# Side-chain swaps in a minibinder against a Bacillaceae kinase

The target is a kinase from Bacillaceae, possibly a single domain of it.

Target sequence: MNFTIDPVGDTGIRISFQENVSSKLIHKIRRFCNYLENMGSEAITELVPAFDSITIYYKPHVSTYKQLSNQLNQMKDIPLLKENVISRRITIPVVYGGEWGPDLERVARQSGLSVSEVIELHQKPDYLVYMLGFLPGFPYLGGLDQRLATPRLDKPREKTPARAIGIAHEQTGIYPLESPGGWNIIGKTPITLFDIHKTGSEFLFRAGDYVNFEEVSAEQFYYIEEQLVEETYKLKIEEGYHA

Starting minibinder: GLREYYGKQWEELEEFFGIDLDEAFAEEDDEEFAFDYFEFFLEFFSFYKQLPEKLKKRFFRELDEFKKNGGKSPKDLARFLSEQFQILIYLARR

Predicted starting complex, target first:
């Protein structure tokens, strides 16, 4: 690996990769973060990935900057293996189309497919979450069928709802918060991805998770929302998943 | 370009950051990553609006320091905001 190492304040180290930003680099950063986490270092408190760097916060009373920096330099020659990542598979219920997916017909028309075919193809993959880089609250999902690739909307929406499922070019994803955006909205989930008030569980997804979308009816969508308010809904999560 | 596409959101973010985004994006080679950077900035702004006033003030002190240190590119800003996002969540728990 080719990276530089610099201090960040008194308790941080930034490693910066000397490569152009690409999905290949984002995956490399994900794998390196997983390697660092799997080491089980008592010194490292937090990893903050960006699209071309990782900022590592550490306990200076356990390891000095020099010690940790030397350790990181020795890691430049370590091959990163995909199979060393322990993954979850999370099944996300989605209501497609209608008021929840106002652009579904646009995606179908652009693809030369029926609405039913778009929904089927969107549900088929187990999408890899690679939020490495700059979007910890906005997951990048790898694996969208190329036939579903659709240019951004001609003009962005001023208010894309939280939990909206979208497509832009070769990407699919879920809006964690209400925000302006140019993605084609094809559906909505009742599941909250980000909640600042849930200490220790602010984010549903982690880099390296796999996501599968499962169509539900509008009736099932509202029933799941009711169950979430009552804290009785059990999101389907499979541990130890290997794609 | 991006300015014409986003219109008033572009102007809002220029005012919010106090950064000339036309200049910042001028050197961005990958058009799709330019859209991704800008959409992340919009997401961060939506998150920022939810923060208590104390944390909003803290963010602007850090932003001022970032700008003094010569950070200008969309990549630099995205990295800064990603780090601030993590810090601000930690502080909001308290």
């Amino acid at each position: 690996m080719n990276f530089t190492i610099d201090p960040v304040g008194d308790t941080g180290i930034r490693i910066s990769f000397q490569e152009n930003v690409s999905s290949k680099l984002i995956h490399k950063i994900r794998r390196f973060c997983n390697y660092l986490e799997n080491m089980g270092s008592e010194a490292i408190t937090e990893l903050v990935p960006a699209f071309d760097s990782i900022t590592i916060y550490y306990k200076p009373h356990v390891s000095t900057y020099k010690q940790l920096s030397n350790q990181l330099n020795q890691m430049k020659d370590i091959p990163l293996l995909k199979e060393n990542v322990i993954s979850r598979r999370i099944t996300i219920p989605v209501v497609y189309g209608g008021e929840w997916g106002p652009d579904l017909e646009r995606v179908a028309r652009q693809s030369g497919l029926s609405v039913s075919e778009v929904i089927e193809l969107h549900q088929k993959p187990d999408y890899l979450v690679y939020m490495l880089g700059f979007l910890p609250g906005f997951p990048y999902l790898g694996g969208l069928d190329q036939r579903l690739a659709t240019p951004r909307l001609d003009k962005p929406r001023e208010k894309t709802p939280a939990r909206a499922i979208g497509i832009a070019h070769e990407q699919t994803g879920i809006y964690p918060l209400e925000s302006p955006g140019g993605w084609n909205i094809i559906g909505k989930t009742p599941i909250t991805l980000f909640d600042i008030h849930k200490t220790g569980s602010e984010f549903l997804f982690r880099a390296g998770d796999y996501v599968n979308f499962e169509e539900v009816s509008a009736e099932q969508f509202y029933y799941i929302e009711e169950q979430l308010v009552e804290e009785t809904y059990k999101l389907k999560i499979e541990e130890g998943y290997h794609a | 370009g991006l300015r014409e596409y986003y219109g008033k959101q572009w102007e809002e973010l220029e005012e919010f950051f106090g950064i000339d985004l036309d200049e910042a994006f001028a050197e961005e080679d990958d058009e799709e990553f330019a859209f991704d950077y800008f959409e992340f900035f919009l997401e961060f702004f939506s998150f920022y609006k939810q923060l208590p006033e104390k944390l909003k003030k803290r963010f602007f002190r850090e932003l001022d320091e970032f700008k003094k240190n010569g950070g200008k590119s969309p990549k630099d800003l995205a990295r800064f905001l990603s780090e601030q996002f993590q810090i601000l969540i930690y502080l909001a728990r308290r």

No measurements enter this account; every structure and every effect on binding is a prediction.

1. The binder mutant Leu42→Phe/Gln50→Asn ranked worse than the starting design. Both swaps lay in helix 3. Phe42 rested on target Pro180 as leucine had, so the ring found no new partner, while the shorter Asn50 gave up a faint contact with target Leu177. Binder Glu39 also lost its hydrogen bond to target Tyr175. Neither swap could be blamed individually.

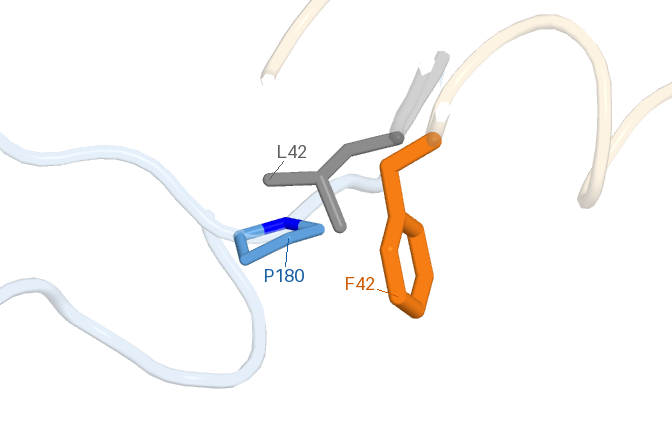
Leu42→Phe beside target Pro180, with the old side chain gray, the new one orange and target residues blue. Each close-up shows one of several predicted models, with close polar atoms joined by dashes; the description keeps to bonds found in a majority of the models.

2. Asp76→Glu/Ser82→Gly, in helix 5, left the ranking essentially unchanged. Neither acid at binder position 76 engaged the target steadily, and position 82 only grazed target Gly133 and Phe134 with or without its side chain. There was apparently little to lose.

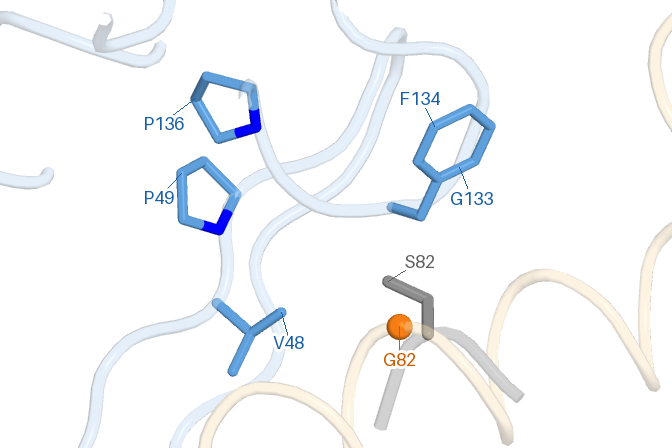
Ser82→Gly near target Gly133, Phe134 and Pro136.

3. The calculation was indifferent to Glu39→Asp in helix 3. The shorter acid kept the salt bridge to target Arg152 and exchanged contacts with target Tyr175, Gly181 and Gly182 for a hydrogen bond to Trp183. The trade seemed even, and the starting sequence remained the working design.

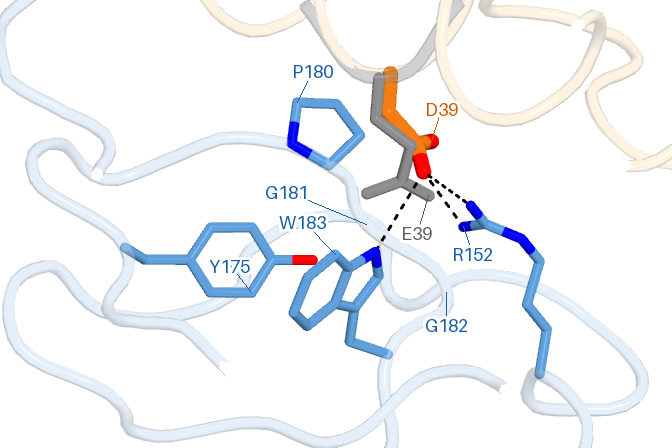
Glu39→Asp among target Arg152, Tyr175 and Trp183.

4. With Asp36→Leu, also in helix 3, the modelled interface improved. Aspartate had hydrogen-bonded to target Tyr140 and paired with Arg152; leucine lay against target Leu132 and Tyr140. This patch probably suited a nonpolar group, which avoids the cost of stripping water from a charge, and binder Glu32 and Glu39 still served the arginine. In helix 1, binder Tyr5 gained contact with target Arg152 and Gly182, and binder Tyr6 hydrogen-bonded to the Gly182 backbone. This mutant became the working design.

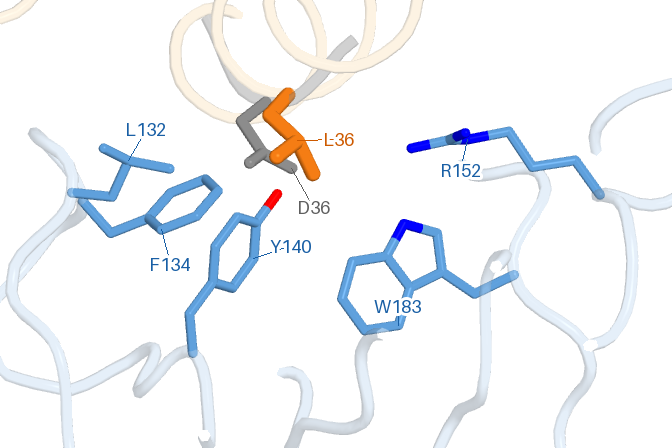
Asp36→Leu with target Leu132, Tyr140 and Arg152.

5. Glu39→Asp, now alongside Leu36, ranked worse. Both acids bound target Arg152 and Trp183, but the newly acquired contacts of binder Tyr5 and Tyr6 disappeared. The longer glutamate may have supported that arrangement of helix 1, which would explain why shortening it had cost nothing before the arrangement existed.

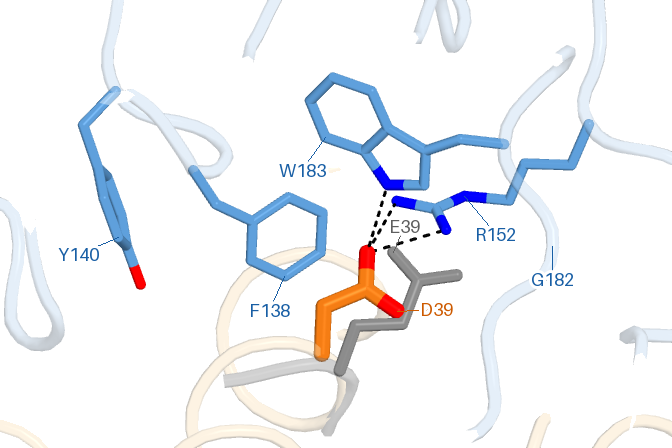
Glu39→Asp near target Arg152, Gly182 and Trp183.

6. Computed binding fell sharply with Ile89→Val in helix 5. Isoleucine had touched target Phe194, Ile196 and Phe203, whereas valine reached only Phe203. Distant contacts went too, including the salt bridge from binder Lys8 to target Glu158. Poorer cover of the hydrophobic patch may have contributed, though the penalty was large for a single methyl group.

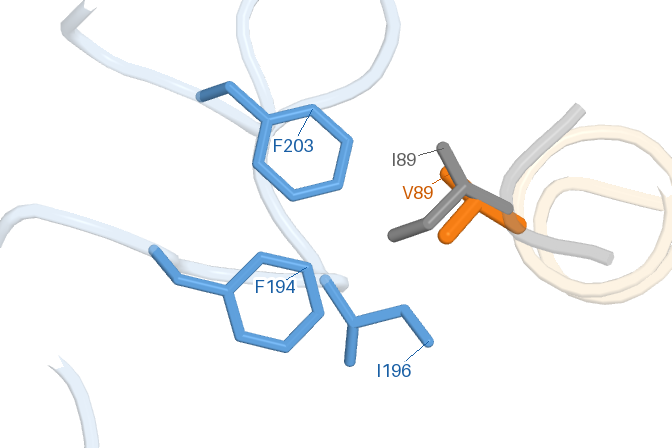
Ile89→Val facing target Phe194, Ile196 and Phe203.

7. Leu51→Arg, in a binder loop, was strongly disfavored by the calculation. Leucine had just brushed target Ile196; arginine found no stable partner. The binder shifted, its Tyr5 leaving target Leu153 and Lys155 and its Phe33 meeting target Val21, Phe51 and Tyr130. A charge may be unwelcome beside this hydrophobic patch, but so faint a lost contact hardly explained the movement.

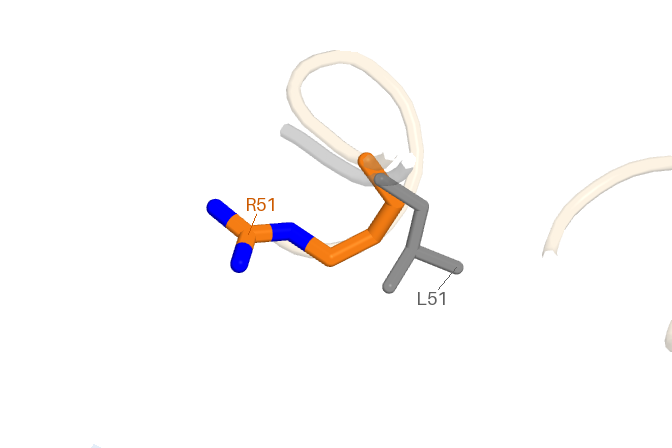
Leu51→Arg with the old binder laid onto the new pose and no target residue near enough to draw.

8. Ile89→Thr ranked level with the working design. Threonine let go of target Ile196 but held both Phe194 and Phe203. Since it is about the size of valine and more polar, neither bulk nor hydrophobicity alone explained the valine result. Keeping contact with Phe194 may have been the difference.

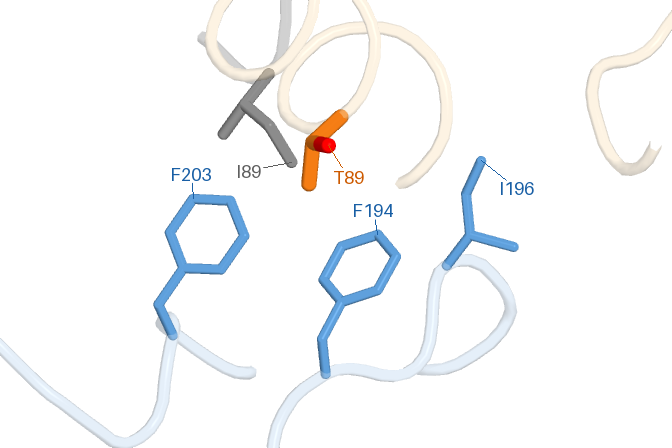
Ile89→Thr against target Phe194, Ile196 and Phe203.

9. The modelled interface deteriorated with Tyr5→Val in helix 1. Tyrosine had spread across target Arg152, Leu153, Lys155, Pro156 and Gly182 and hydrogen-bonded to the Leu153 backbone. Valine retained only Pro156, presumably because a short branched group offers neither the broad ring nor the hydroxyl that fitted this loop.

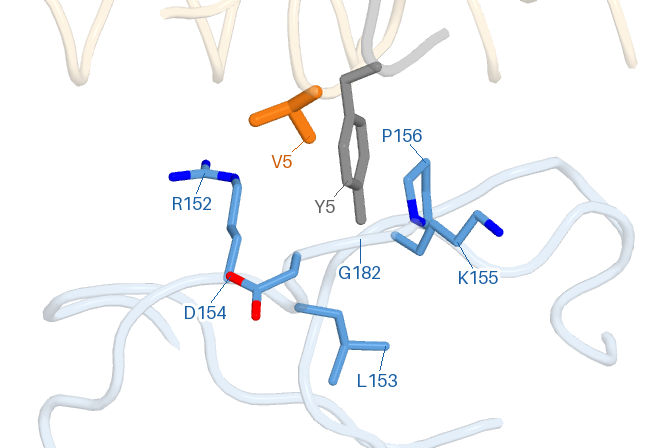
Tyr5→Val along the target loop from Arg152 to Pro156, with Gly182.

10. Glu32→Asn/Ile89→Thr made no appreciable difference to computed binding. In helix 3, Asn32 lost the salt bridge to target Arg152 and scarcely reached His169, while Thr89 again held target Phe194 and Phe203. The charge at binder position 32 appeared dispensable, perhaps because Glu39 still paired with the arginine.

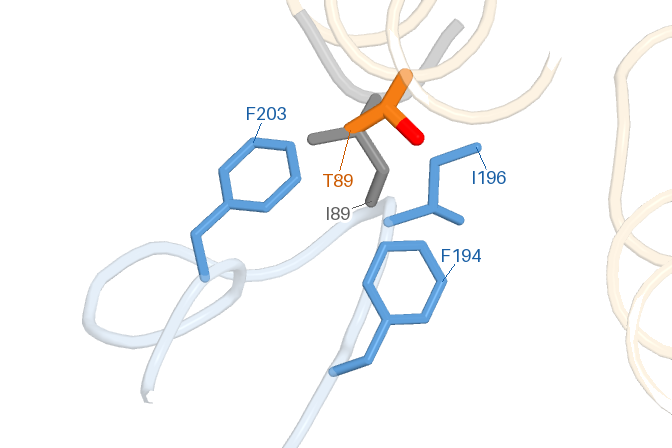
Ile89→Thr with target Phe194, Ile196 and Phe203.

11. Glu43→Asn/Ser82→His was neither favored nor disfavored. Asn43, in helix 3, reproduced glutamate's contact with target Phe138 and its hydrogen bond to Ser179, suggesting that no charge was needed there. His82 added target Ala50 to the existing Gly133 contact, while binder Phe85 slipped off target Phe194.

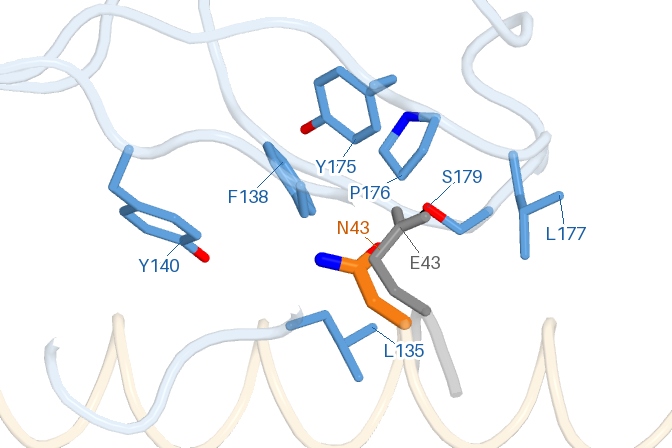
Glu43→Asn near target Phe138, Pro176 and Ser179.

12. Lys75→Tyr, in helix 5, ranked far worse. Lysine had formed a salt bridge with target Asp52; tyrosine hydrogen-bonded to that residue and leaned on target Phe51. The binder moved, and its Tyr5 and Tyr6 lost their hold on target Gly182. A neutral ring seemed a poor substitute for a charge pair that may have fixed the orientation.

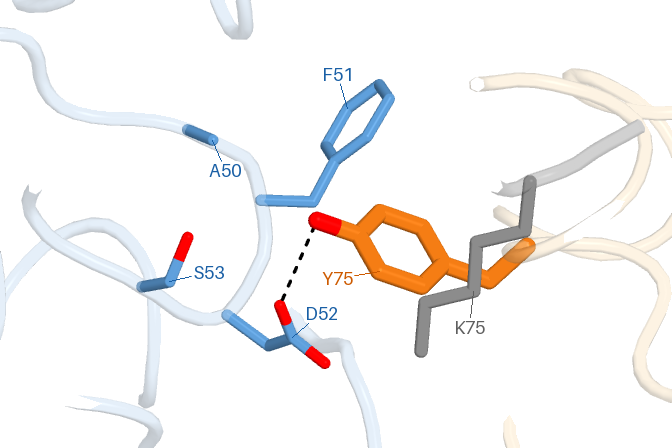
Lys75→Tyr beside target Phe51 and Asp52.

13. Computed binding held steady with Phe85→Trp in helix 5. The larger ring kept target Phe203 but traded Leu135 and Phe194 for Gly137 and Leu177. Either aromatic group apparently fitted this largely nonpolar surface, and the working design stayed as it was.

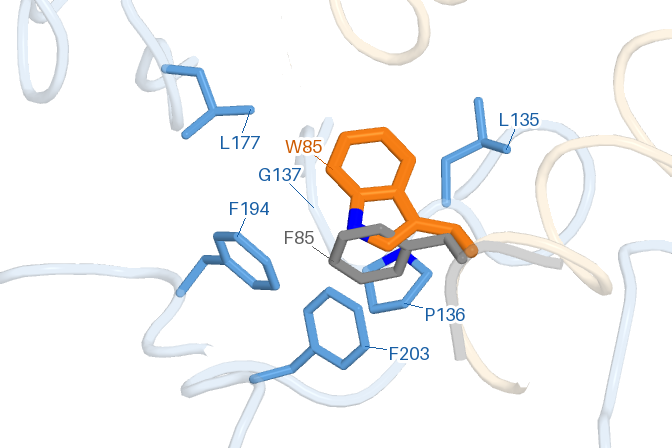
Phe85→Trp among target Leu135, Leu177, Phe194 and Phe203.

14. For Glu39→Asp/Glu43→Ile, the ranking stayed about the same. Ile43 gave up the hydrogen bond to target Ser179 but nestled against Leu135, Phe138, Tyr175 and Pro176. Asp39 kept target Arg152 and Trp183, and the same helix 1 contacts vanished as in mutant 5. Since Asp39 alone had been unfavorable in this background, isoleucine probably offset its cost.

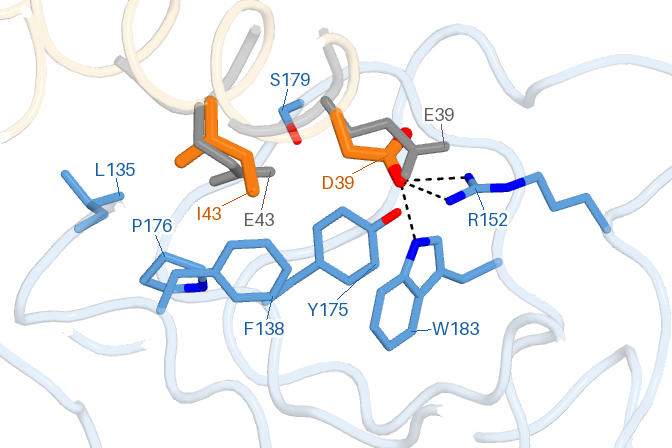
Glu43→Ile and Glu39→Asp with target Phe138, Arg152, Pro176 and Trp183.

15. The modelled interface deteriorated markedly with Glu32→Gln/Leu36→Val. The binder shifted: Gln32 left target Arg152 for Tyr130, Val36 kept target Tyr140 but moved from Leu132 toward Phe51, Tyr130 and Gln171, and binder Tyr5 came away from target Leu153. Losing the charge at position 32 had been tolerated in mutant 10, so suspicion fell on the shorter valine, although it was never tested alone.

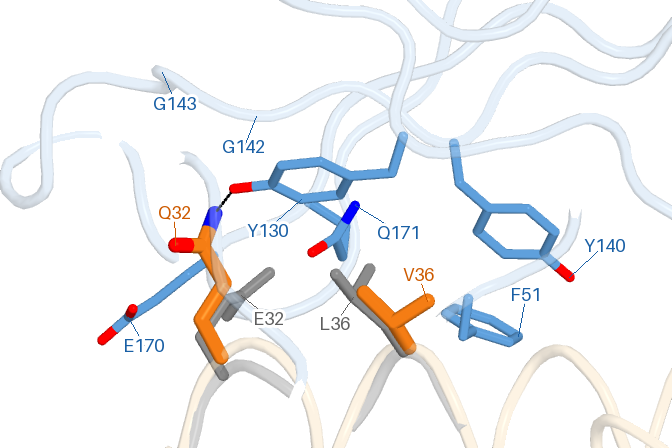
Leu36→Val and Glu32→Gln near target Phe51, Tyr130 and Tyr140, with the old binder laid onto the new pose.

16. The calculation favored Glu43→Ile/Ser82→Gly, and both swaps entered the working design. Ile43 exchanged the hydrogen bond to target Ser179 for nonpolar contact with Pro176 while keeping Phe138. Gly82 only skimmed target Gly133 and Phe134, and binder Tyr6 gained contact with target Gly181. Mutants 2 and 14 hinted that isoleucine contributed more, but neither swap was isolated.

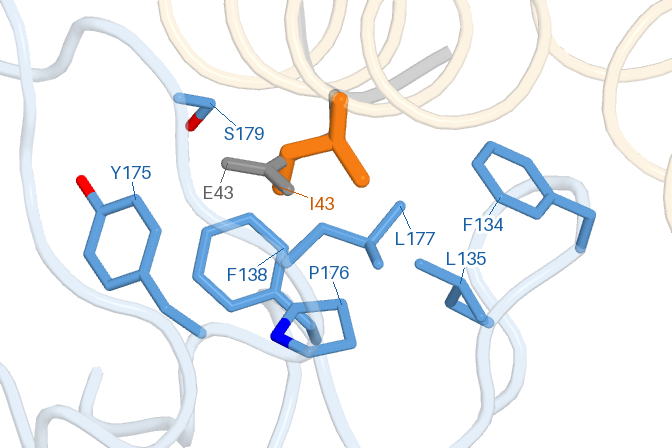
Glu43→Ile among target Phe138, Pro176 and Ser179.

The best design carried Asp36→Leu/Glu43→Ile/Ser82→Gly and ranked far above the start, with a confidently predicted interface.

Final minibinder: GLREYYGKQWEELEEFFGIDLDEAFAEEDDEEFAFLYFEFFLIFFSFYKQLPEKLKKRFFRELDEFKKNGGKSPKDLARFLGEQFQILIYLARR

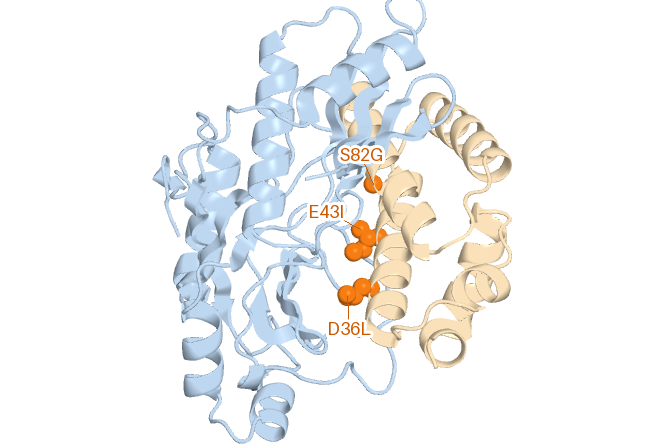
The final complex, with the target pale blue, the binder pale orange and side chains that differ from the start as orange spheres.

The predictions favored a nonpolar face on binder helix 3: leucine at 36 against target Tyr140 and, probably, isoleucine at 43 against target Phe138 and Pro176. Around it, they favored binder Tyr5 on the target's Arg152–Pro156 loop, full-length Glu39 paired with target Arg152, and Lys75 paired with target Asp52. The target's Phe194 patch accepted phenylalanine or tryptophan at binder position 85 and isoleucine or threonine at 89, with binder Leu51 beside target Ile196. Binder positions 32 and 82 appeared more permissive.

The calculation disfavored valine at binder positions 5 and 89, and probably at 36, as well as arginine at 51, tyrosine at 75, and aspartate at 39 as a lone swap once Leu36 was present. The largest predicted losses mostly came with a shift of the whole binder, and all loosened contacts made by helix 1, away from the swap itself.